Designing a minibinder for 2-iminobutanoate/2-iminopropanoate deaminase

The target, 2-iminobutanoate/2-iminopropanoate deaminase: MADSQHDSHLPRTENPATLSKPGGHYSHVAVANGFVFVSGQLPITPQGDKLSEASFEVQAEQVLANVQAALKGAGSSVAQLVQVRVYIVDVEHWMSFNQIYARWAGEARPARAVVPVPQLHYGFRIEVEATALVAAR

The starting binder: SLPRKLSPEEAVEKLRRKVERALREIEEKGEVKDPERMEKLRENAKEKLEEGIKLIREADLEPAVVMFKDSEGKAFYVLFSAYETPEDQ

Predicted structure:
């Protein structure tokens, strides 16, 4: 991975210590042109525990917490969300997801998609990616 | 109307109580019957609790979920919020 320091043509990439290590060839966060791009977060605790056998609701809580941690590590916040994409296994979870999401998002109302998919890594039930603004200085 | 955010030490105390309550309920309900498995579950839960406490104190982040396992891999999950909830009284 390229060094993200001081080259205005390359994005700055980060892996906040408050998230488990990325499971592949990517970073949790990339920052460019005033935007924060959060890679798809999976229901994995900061300690590295995979929650694939937990209920959908437990998995959703952890995924949204991971997005929030990534945003905080990049100098952003839930209030600064621009776009959120949510991938779920089994559309029946739509309603419970919306309840959990609304509480987590609070006043934030970013562009959003919730997309049913056939399966996710490790049998996870949810993955979330997001884009946000970097906090103004 | 917004719930109050707990101080770090209030959050640590709450996390300890939630993990301890979960272990007590697991034992009382017989979800893990073998005493040796129950002992290993308690040991793992203590380890995961200390890791969660470290997140609260050192990273100013809450562990949203604490997962701990017995010696056969059966997993248990504790949801946690650093905000005061009705469950907290």
């Amino acid at each position: 991975m390229a060094d993200s320091q001081h080259d205005s043509h390359l994005p700055r990439t980060e892996n906040p210590a408050t998230l488990s290590k990325p499971g592949g060839h990517y970073s949790h966060v990339a920052v460019a042109n005033g935007f924060v791009f959060v890679s798809g977060q999976l229901p994995i605790t900061p300690q590295g525990d995979k929650l694939s056998e937990a209920s959908f609701e437990v998995q959703a809580e952890q995924v949204l917490a991971n997005v929030q941690a990534a945003l905080k590590g990049a100098g952003s916040s839930v209030a600064q969300l621009v776009q959120v994409r949510v991938y779920i296994v089994d559309v029946e979870h739509w309603m419970s997801f919306n309840q959990i999401y609304a509480r987590w998002a609070g006043e934030a109302r970013p562009a959003r998609a919730v997309v049913p998919v056939p399966q996710l890594h490790y049998g996870f039930r949810i993955e979330v990616e997001a884009t946000a603004l970097v906090a103004a200085r | 109307s917004l719930p109050r955010k707990l101080s770090p030490e209030e959050a640590v105390e709450k996390l300890r109580r939630k993990v301890e309550r979960a272990l007590r309920e697991i034992e009382e309900k017989g979800e893990v019957k073998d005493p040796e498995r129950m002992e290993k579950l308690r040991e793992n839960a203590k380890e995961k609790l200390e890791e969660g406490i470290k997140l609260i104190r050192e990273a100013d982040l809450e562990p949203a979920v604490v997962m701990f396992k017995d010696s056969e891999g059966k997993a248990f999950y504790v949801l946690f919020s650093a905000y005061e909830t009705p469950e907290d009284q």

All structures and binding effects here are computed estimates that still need testing by experiment.

In the starting binder, K48 on helix 2 forms a salt bridge with target D49, and L79 on strand 2 rests against target V58 and E61. Briefly, what do K48V and L79K do to binding?

Prediction: They impair it severely, and the starting design stays. No reliable bound arrangement emerges. Valine cannot form the salt bridge, and lysine brings a charge beside a nonpolar patch, so either change could be responsible.

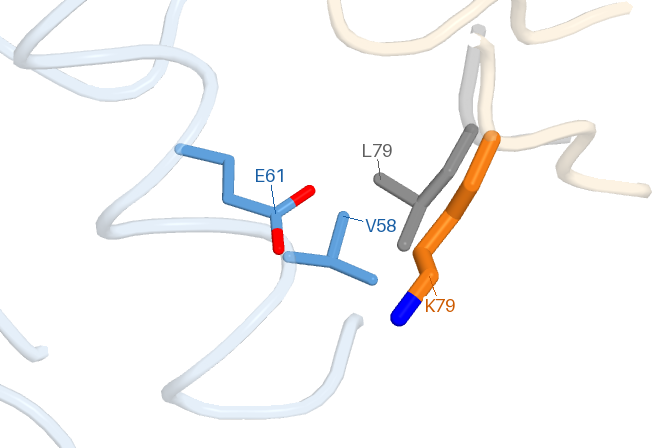
L79K beside target V58 and E61; close-ups show the old side chain gray, the new one orange and target residues blue. Dashes in these pictures mark polar contacts in a single prediction; the text follows the consensus of the predictions, so the two can differ.

Does the binder bind better with L79H alone, replacing the leucine that touches target V58 and E61?

Prediction: No, far worse, and the change is dropped. The binder cannot be placed with confidence. Like lysine, histidine is more polar than leucine, which suggests that this position needs a greasy side chain, whether for the interface or for the binder's own fold.

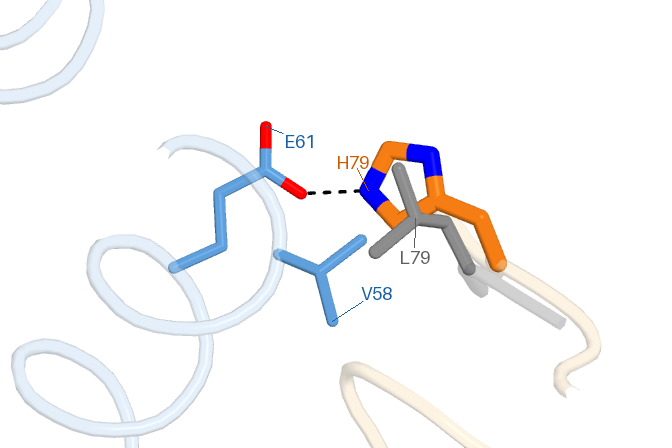
L79H with target V58 and E61.

Binder loop residue L61 touches target T18, A69 and K72. V65, on strand 1, lies against target L51 and V58 and makes a backbone hydrogen bond with Q62. If the binder carried L61F and V65E, would binding get stronger?

Prediction: No, it would weaken greatly, so neither is kept. No dependable complex forms. Burying a glutamate against leucine and valine is a likely cause, although the larger ring at 61 may contribute.

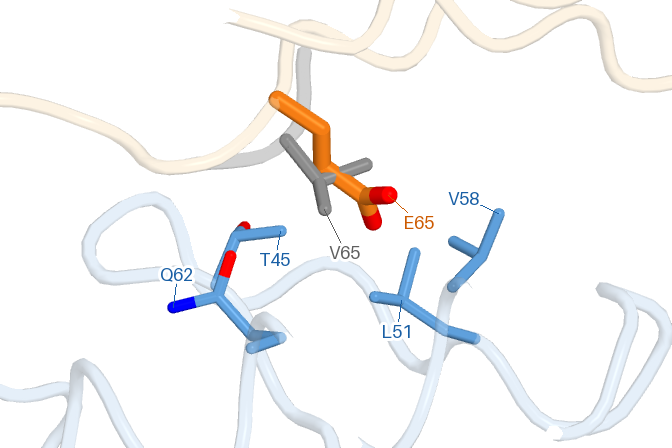
V65E, laid onto the earlier design's pose, with target T45, L51, V58 and Q62.

Binder A64 on strand 1 only grazes target E61, Q62 and A65, while Y77 on strand 2 covers target L51, A54 and V58. Should A64S and Y77N go into the affinity-maturation round?

Prediction: No; they seem to undermine binding badly. The binder's position becomes uncertain. Small, polar asparagine probably cannot cover the nonpolar patch as the tyrosine ring does, but its effect cannot be separated from the serine's.

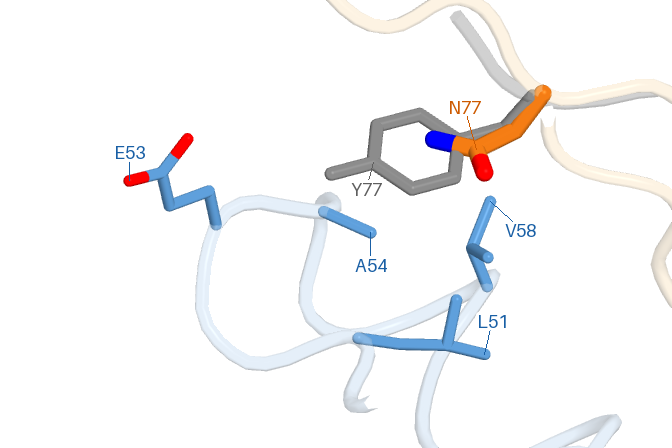
Y77N with target L51, E53, A54 and V58.

Binder K48 pairs with target D49, G52 on helix 2 skims target Q47, and L61 meets target T18, A69 and K72. Claim: the K48R, G52T, L61W variant and the running best bind about equally. True or false?

Prediction: True, so the starting design stays. Arginine keeps the salt bridge, threonine adds little, and tryptophan lies on target T18 and P46. Binder E62 gains bonds to target Q68 and K72, but binder K5 sits near the like-charged K72, and binder E51 leaves target Q47. Gains and losses may cancel.

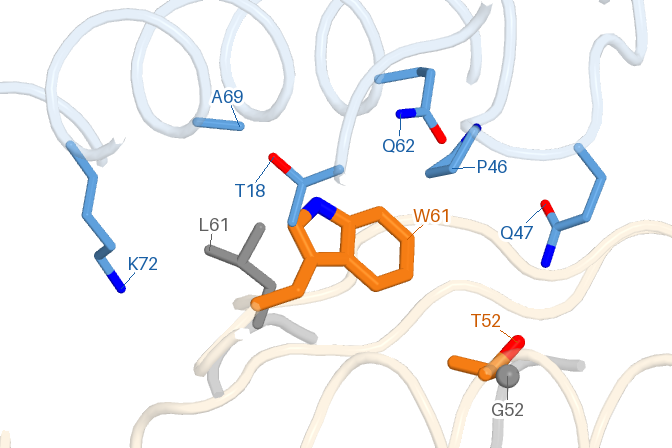
L61W and G52T with target T18, P46, Q47, A69 and K72.

Binder E51 on helix 2 leans on target Q47, and loop residue D60 holds target K72 through a salt bridge and a backbone hydrogen bond. Is binding lost with E51G and D60G?

Prediction: No, it is gained, and this variant becomes the running best. G51 hardly reaches Q47 and G60 keeps only the backbone bond, but binder K48 gains a backbone hydrogen bond with target Q47. Trimming residue 51 may let the helix settle closer, though neither change is tested alone.

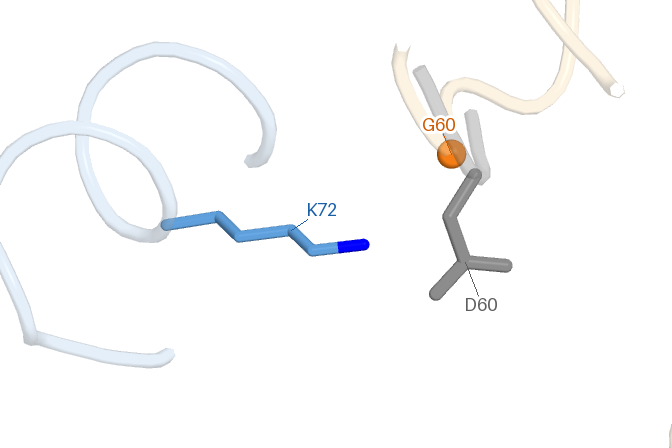
D60G beside target K72.

Binder M67 on strand 1 contacts target D49 and L51, and Y77 now rests on target L51 and A54. Briefly, how do M67L and Y77M affect binding?

Prediction: They impair it and are discarded. L67 keeps methionine's partners, but M77 loses target L51. The backbone bond from binder K48 to target Q47 disappears, as do the contacts of binder V65 with target V58 and binder L79 with target E61. Losing the ring may loosen the surrounding fit, though M67L could share the blame.

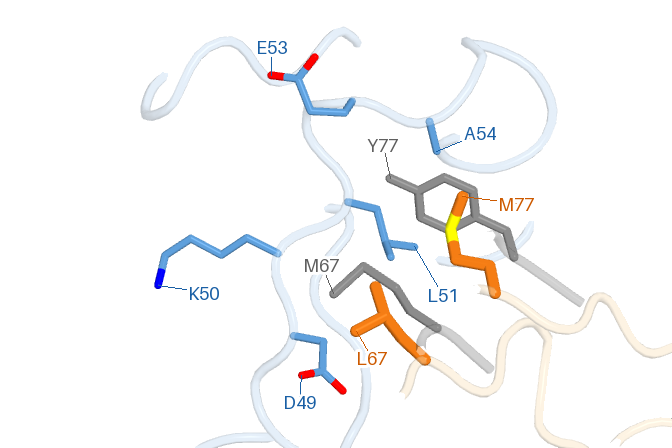
Y77M and M67L with target D49, K50, L51, E53 and A54.

Binder K48 has its salt bridge to target D49 and its backbone bond to Q47. Does the binder bind better with K48H?

Prediction: No, far worse, so lysine stays. Histidine touches Q47 and hydrogen bonds to D49, but both original bonds are gone. A shorter, mostly uncharged side chain appears to be a poor partner for this aspartate.

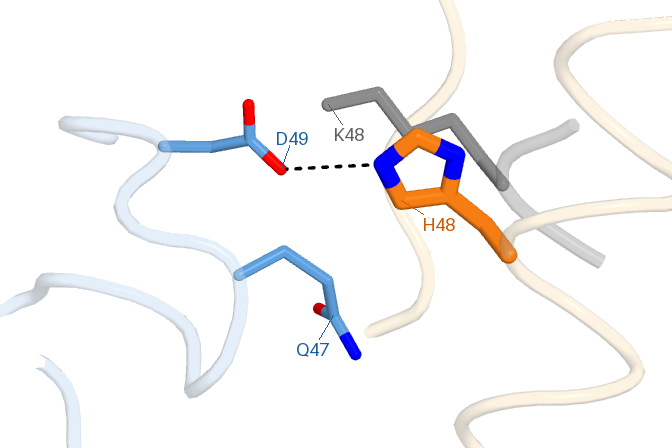
K48H with target Q47 and D49.

Binder P63, on strand 1, has no lasting contact with the target. If the binder carried P63F, would binding get stronger?

Prediction: Yes, it would, and P63F joins the running best. The ring settles against target Q68. Binder E62 gains a salt bridge with target K72 and binder A64 meets target P46, although binder L79 leaves target V58 and E61. The benefit may come from the added surface, from freeing the strand of proline's constraint, or both.

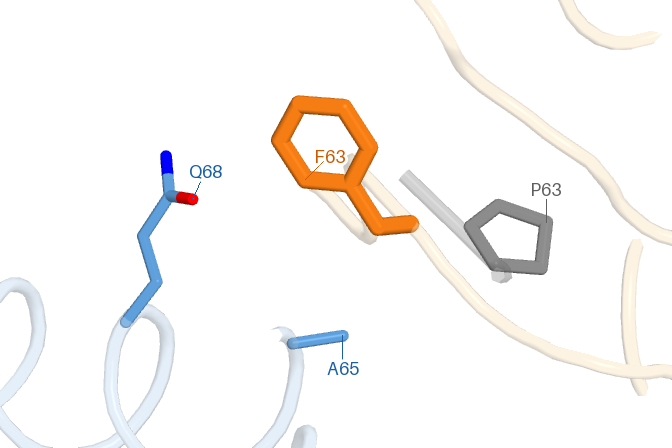
P63F with target A65 and Q68.

Binder loop residue E62 lies along target K72 and pairs with its charge. Should E62D go into the affinity-maturation round?

Prediction: Optional; binding seems unaffected, and the running best keeps glutamate. The shorter aspartate gives up some close contact but holds the salt bridge, while binder L79 regains target V58. Charge probably matters more than length here.

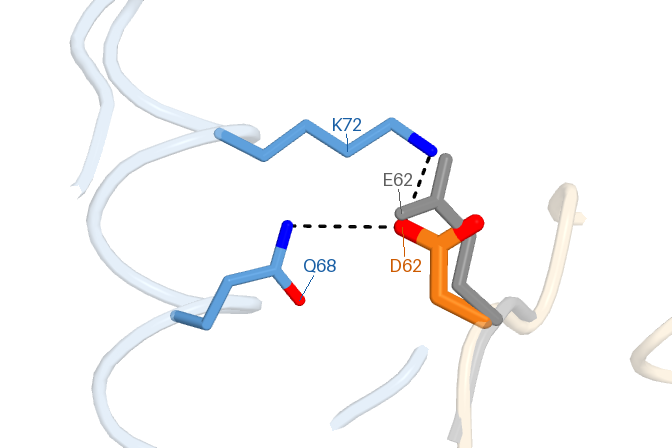
E62D with target Q68 and K72.

Binder A59 on helix 2 just brushes target A17 and T18, and A64 sits against target P46. Claim: the A59S, A64G variant and the running best bind about equally. True or false?

Prediction: True, and neither change is adopted. Serine stays at the margin. Glycine loses P46 and only skims target Q62 and A65, while binder L79 regains target E61. Neither alanine appears to carry much of the interface.

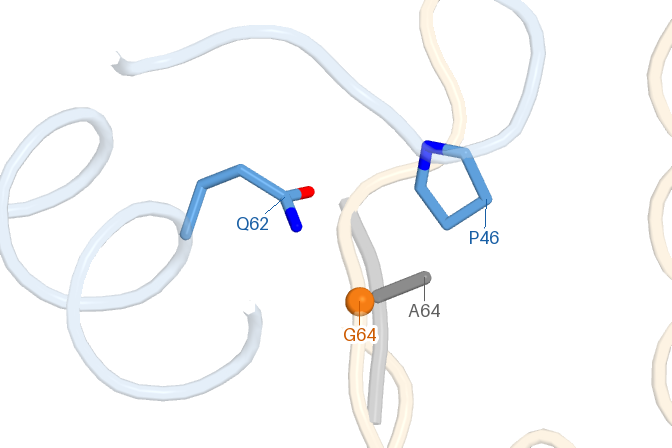
A64G with target P46 and Q62.

Binder N44 on helix 2 makes no steady contact, A59 grazes target A17 and T18, and G60 now only brushes target T18 and K72. Is binding lost with N44H, A59H and G60D?

Prediction: No, it is gained, and all three enter the running best. H59 rests on target A17, the restored D60 forms its salt bridge and backbone bond with K72, and binder K48 now presses against target Q47. H44 still makes no lasting contact. Positions 59 and 60 are thus the likelier contributors, but their shares are unknown, and an earlier gain came with D60 removed.

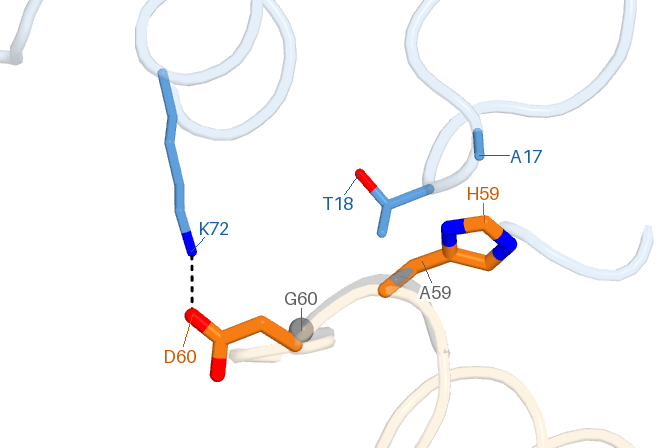
A59H and G60D with target A17, T18 and K72.

Binder E62 pairs with target K72, and F63 now lies on target E61 and A65. Binder V65 fits among target L51, V58 and Q62, keeping its backbone bond to Q62. Briefly, what do E62D, F63R and V65I do to binding?

Prediction: They impair it severely and are dropped. No trustworthy binding position is found. Since E62D is harmless alone in an earlier design, suspicion falls on the new charge at 63 or the extra bulk at 65.

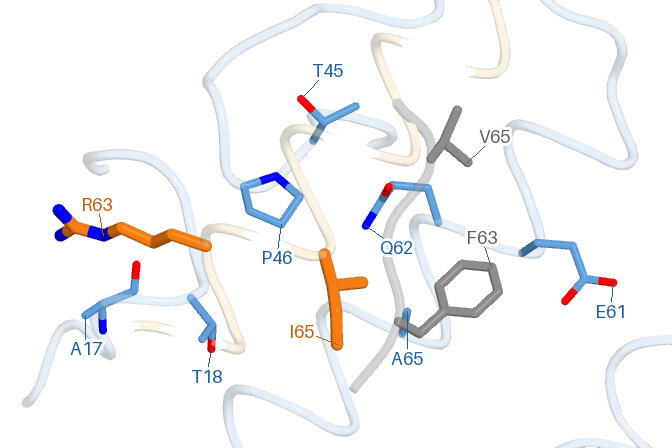
V65I and F63R, laid onto the earlier design's pose, with target T45, P46, E61, Q62 and A65.

Binder K48 touches target Q47, makes a backbone bond with it, and bridges to D49. Does the binder bind better with K48Y?

Prediction: No, far worse, and lysine stays. Tyrosine keeps the Q47 interactions and hydrogen bonds to target T45 and D49, but forms no salt bridge. Binder L55 loses target P46, and binder Y77 gains target V58 but loses its bond to the A54 backbone. As with histidine, neutral hydrogen bonds seem unable to replace the charge pair.

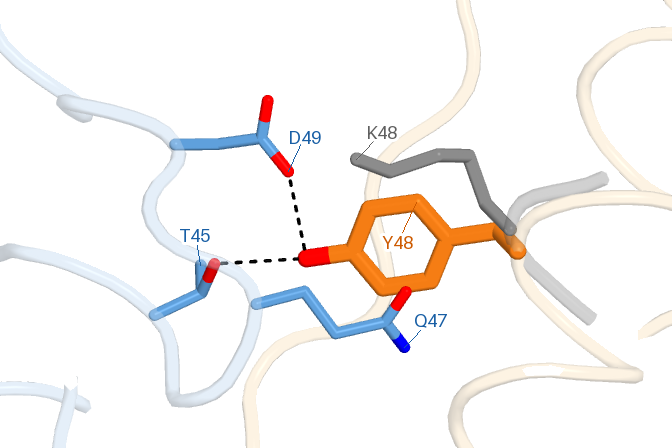
K48Y with target T45, Q47 and D49.

Binder E62 still bridges to target K72, and F63 covers target E61 and A65. If the binder carried just E62D and F63R, would binding get stronger?

Prediction: No, it would stay about the same, and the running best is unchanged. D62 holds K72, while R63 lies on target A65 and hydrogen bonds to Q68. Binder Y77 gains target V58, and binder L61 loses target P46. This singles out V65I as what tips the earlier triple variant into its large loss, probably by overfilling a snug site.

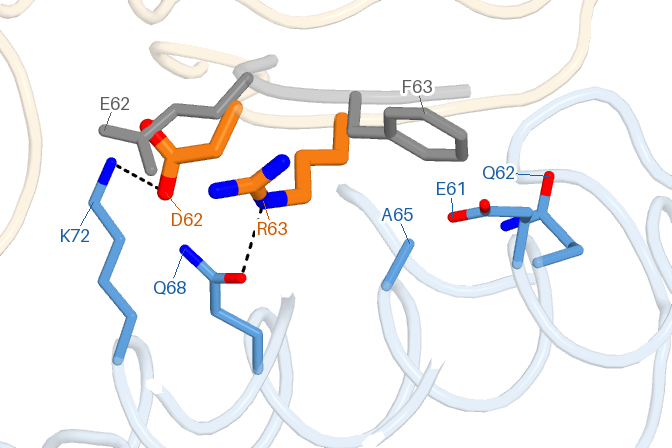
F63R and E62D with target E61, Q62, A65, Q68 and K72.

Binder K48 engages target Q47 and D49, L61 rests on target T18 and P46, and E62 pairs with target K72. Should K48R, L61Y and E62D go into the affinity-maturation round?

Prediction: No; together they seem to undermine binding greatly. There is no reliable structure to explain why. K48R and E62D each appear in neutral variants, making L61Y a suspect. Yet an earlier design tolerates tryptophan there, so the combination or the changed surroundings may matter more than size.

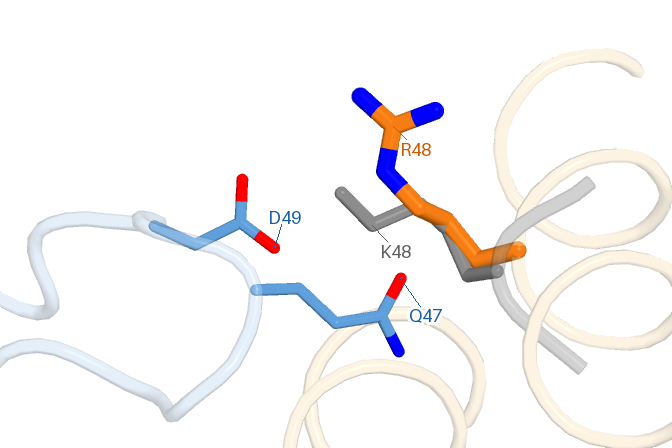
K48R, laid onto the earlier design's pose, with target Q47 and D49.

Binder H59 touches target A17, D60 bonds to target K72, and L61 meets target T18 and P46. Claim: the H59Y, D60L, L61M variant and the running best bind about equally. True or false?

Prediction: False; the variant binds worse and is set aside. Y59 keeps A17, but L60 loses both the salt bridge and the backbone bond, M61 retains only P46, and binder K48 no longer presses on target Q47. A looser hold by the loop is a plausible cause, though no single change can be blamed.

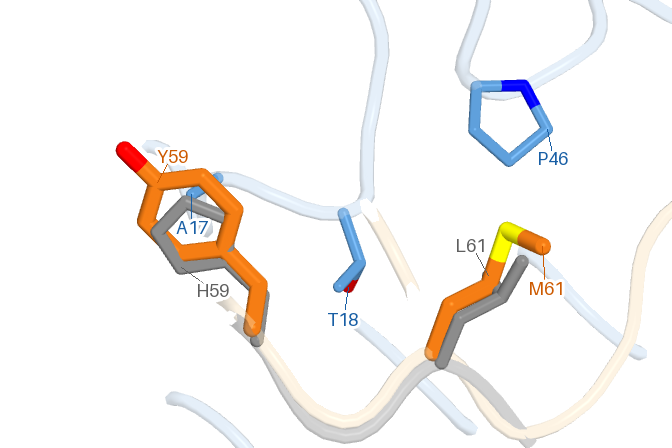
L61M and H59Y with target A17, T18 and P46.

Binder K48 holds target Q47 and D49, F63 lies on target E61 and A65, and V65 nestles among target L51, V58 and Q62. Is binding lost with K48T, F63N and V65Y?

Prediction: Yes, binding declines sharply, and none is kept. The complex has no convincing arrangement. Threonine removes the positive charge, asparagine offers less nonpolar surface, and tyrosine probably crowds a site where even isoleucine fares badly. Any of these could contribute.

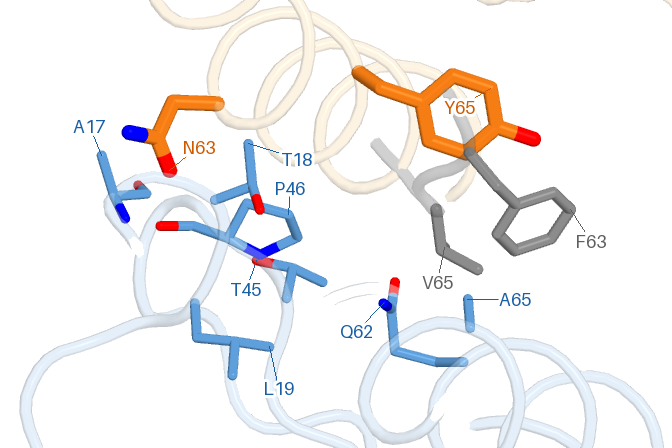
V65Y and F63N, laid onto the earlier design's pose, with target T18, T45, P46, Q62 and A65.

The best design overall carries N44H, E51G, A59H and P63F, with D60 restored, and is predicted to bind far better than the start, through a confidently modelled interface.

Its sequence: SLPRKLSPEEAVEKLRRKVERALREIEEKGEVKDPERMEKLREHAKEKLEGGIKLIREHDLEFAVVMFKDSEGKAFYVLFSAYETPEDQ

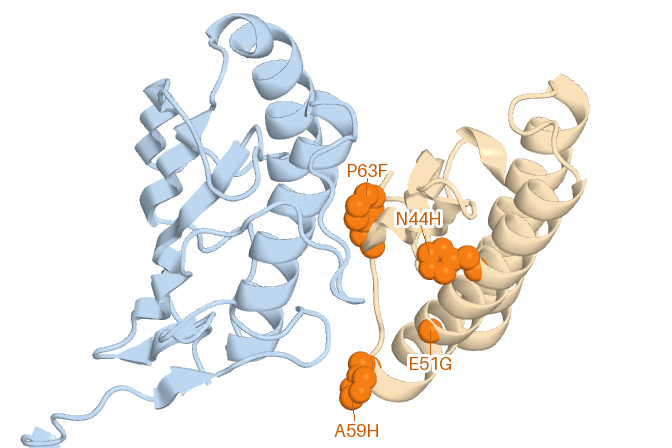
The final complex, with the target pale blue, the binder pale orange and side chains that differ from the start as orange spheres.

What does this target want from a binder? The predictions favor a nonpolar center flanked by charge pairs. Around target L51, A54 and V58, they favor compact valine at binder position 65, with its backbone bond to target Q62, aromatic tyrosine at 77 and leucine at 79, with M67 alongside. Target D49 is best met by a long, positive side chain at 48. Target K72 suits acidic residues at 60 and 62, with either acid serving at 62.

Around the rim, the predictions favor phenylalanine over proline at 63, where arginine also seems acceptable. The favored design keeps binder L55 and L61 against target P46, and has glycine at 51 and histidine at 59, though these last two are only tested alongside other changes. The predictions argue against neutral rings at 48, extra bulk or charge at 65, loss of the ring at 77 and polar residues at 79.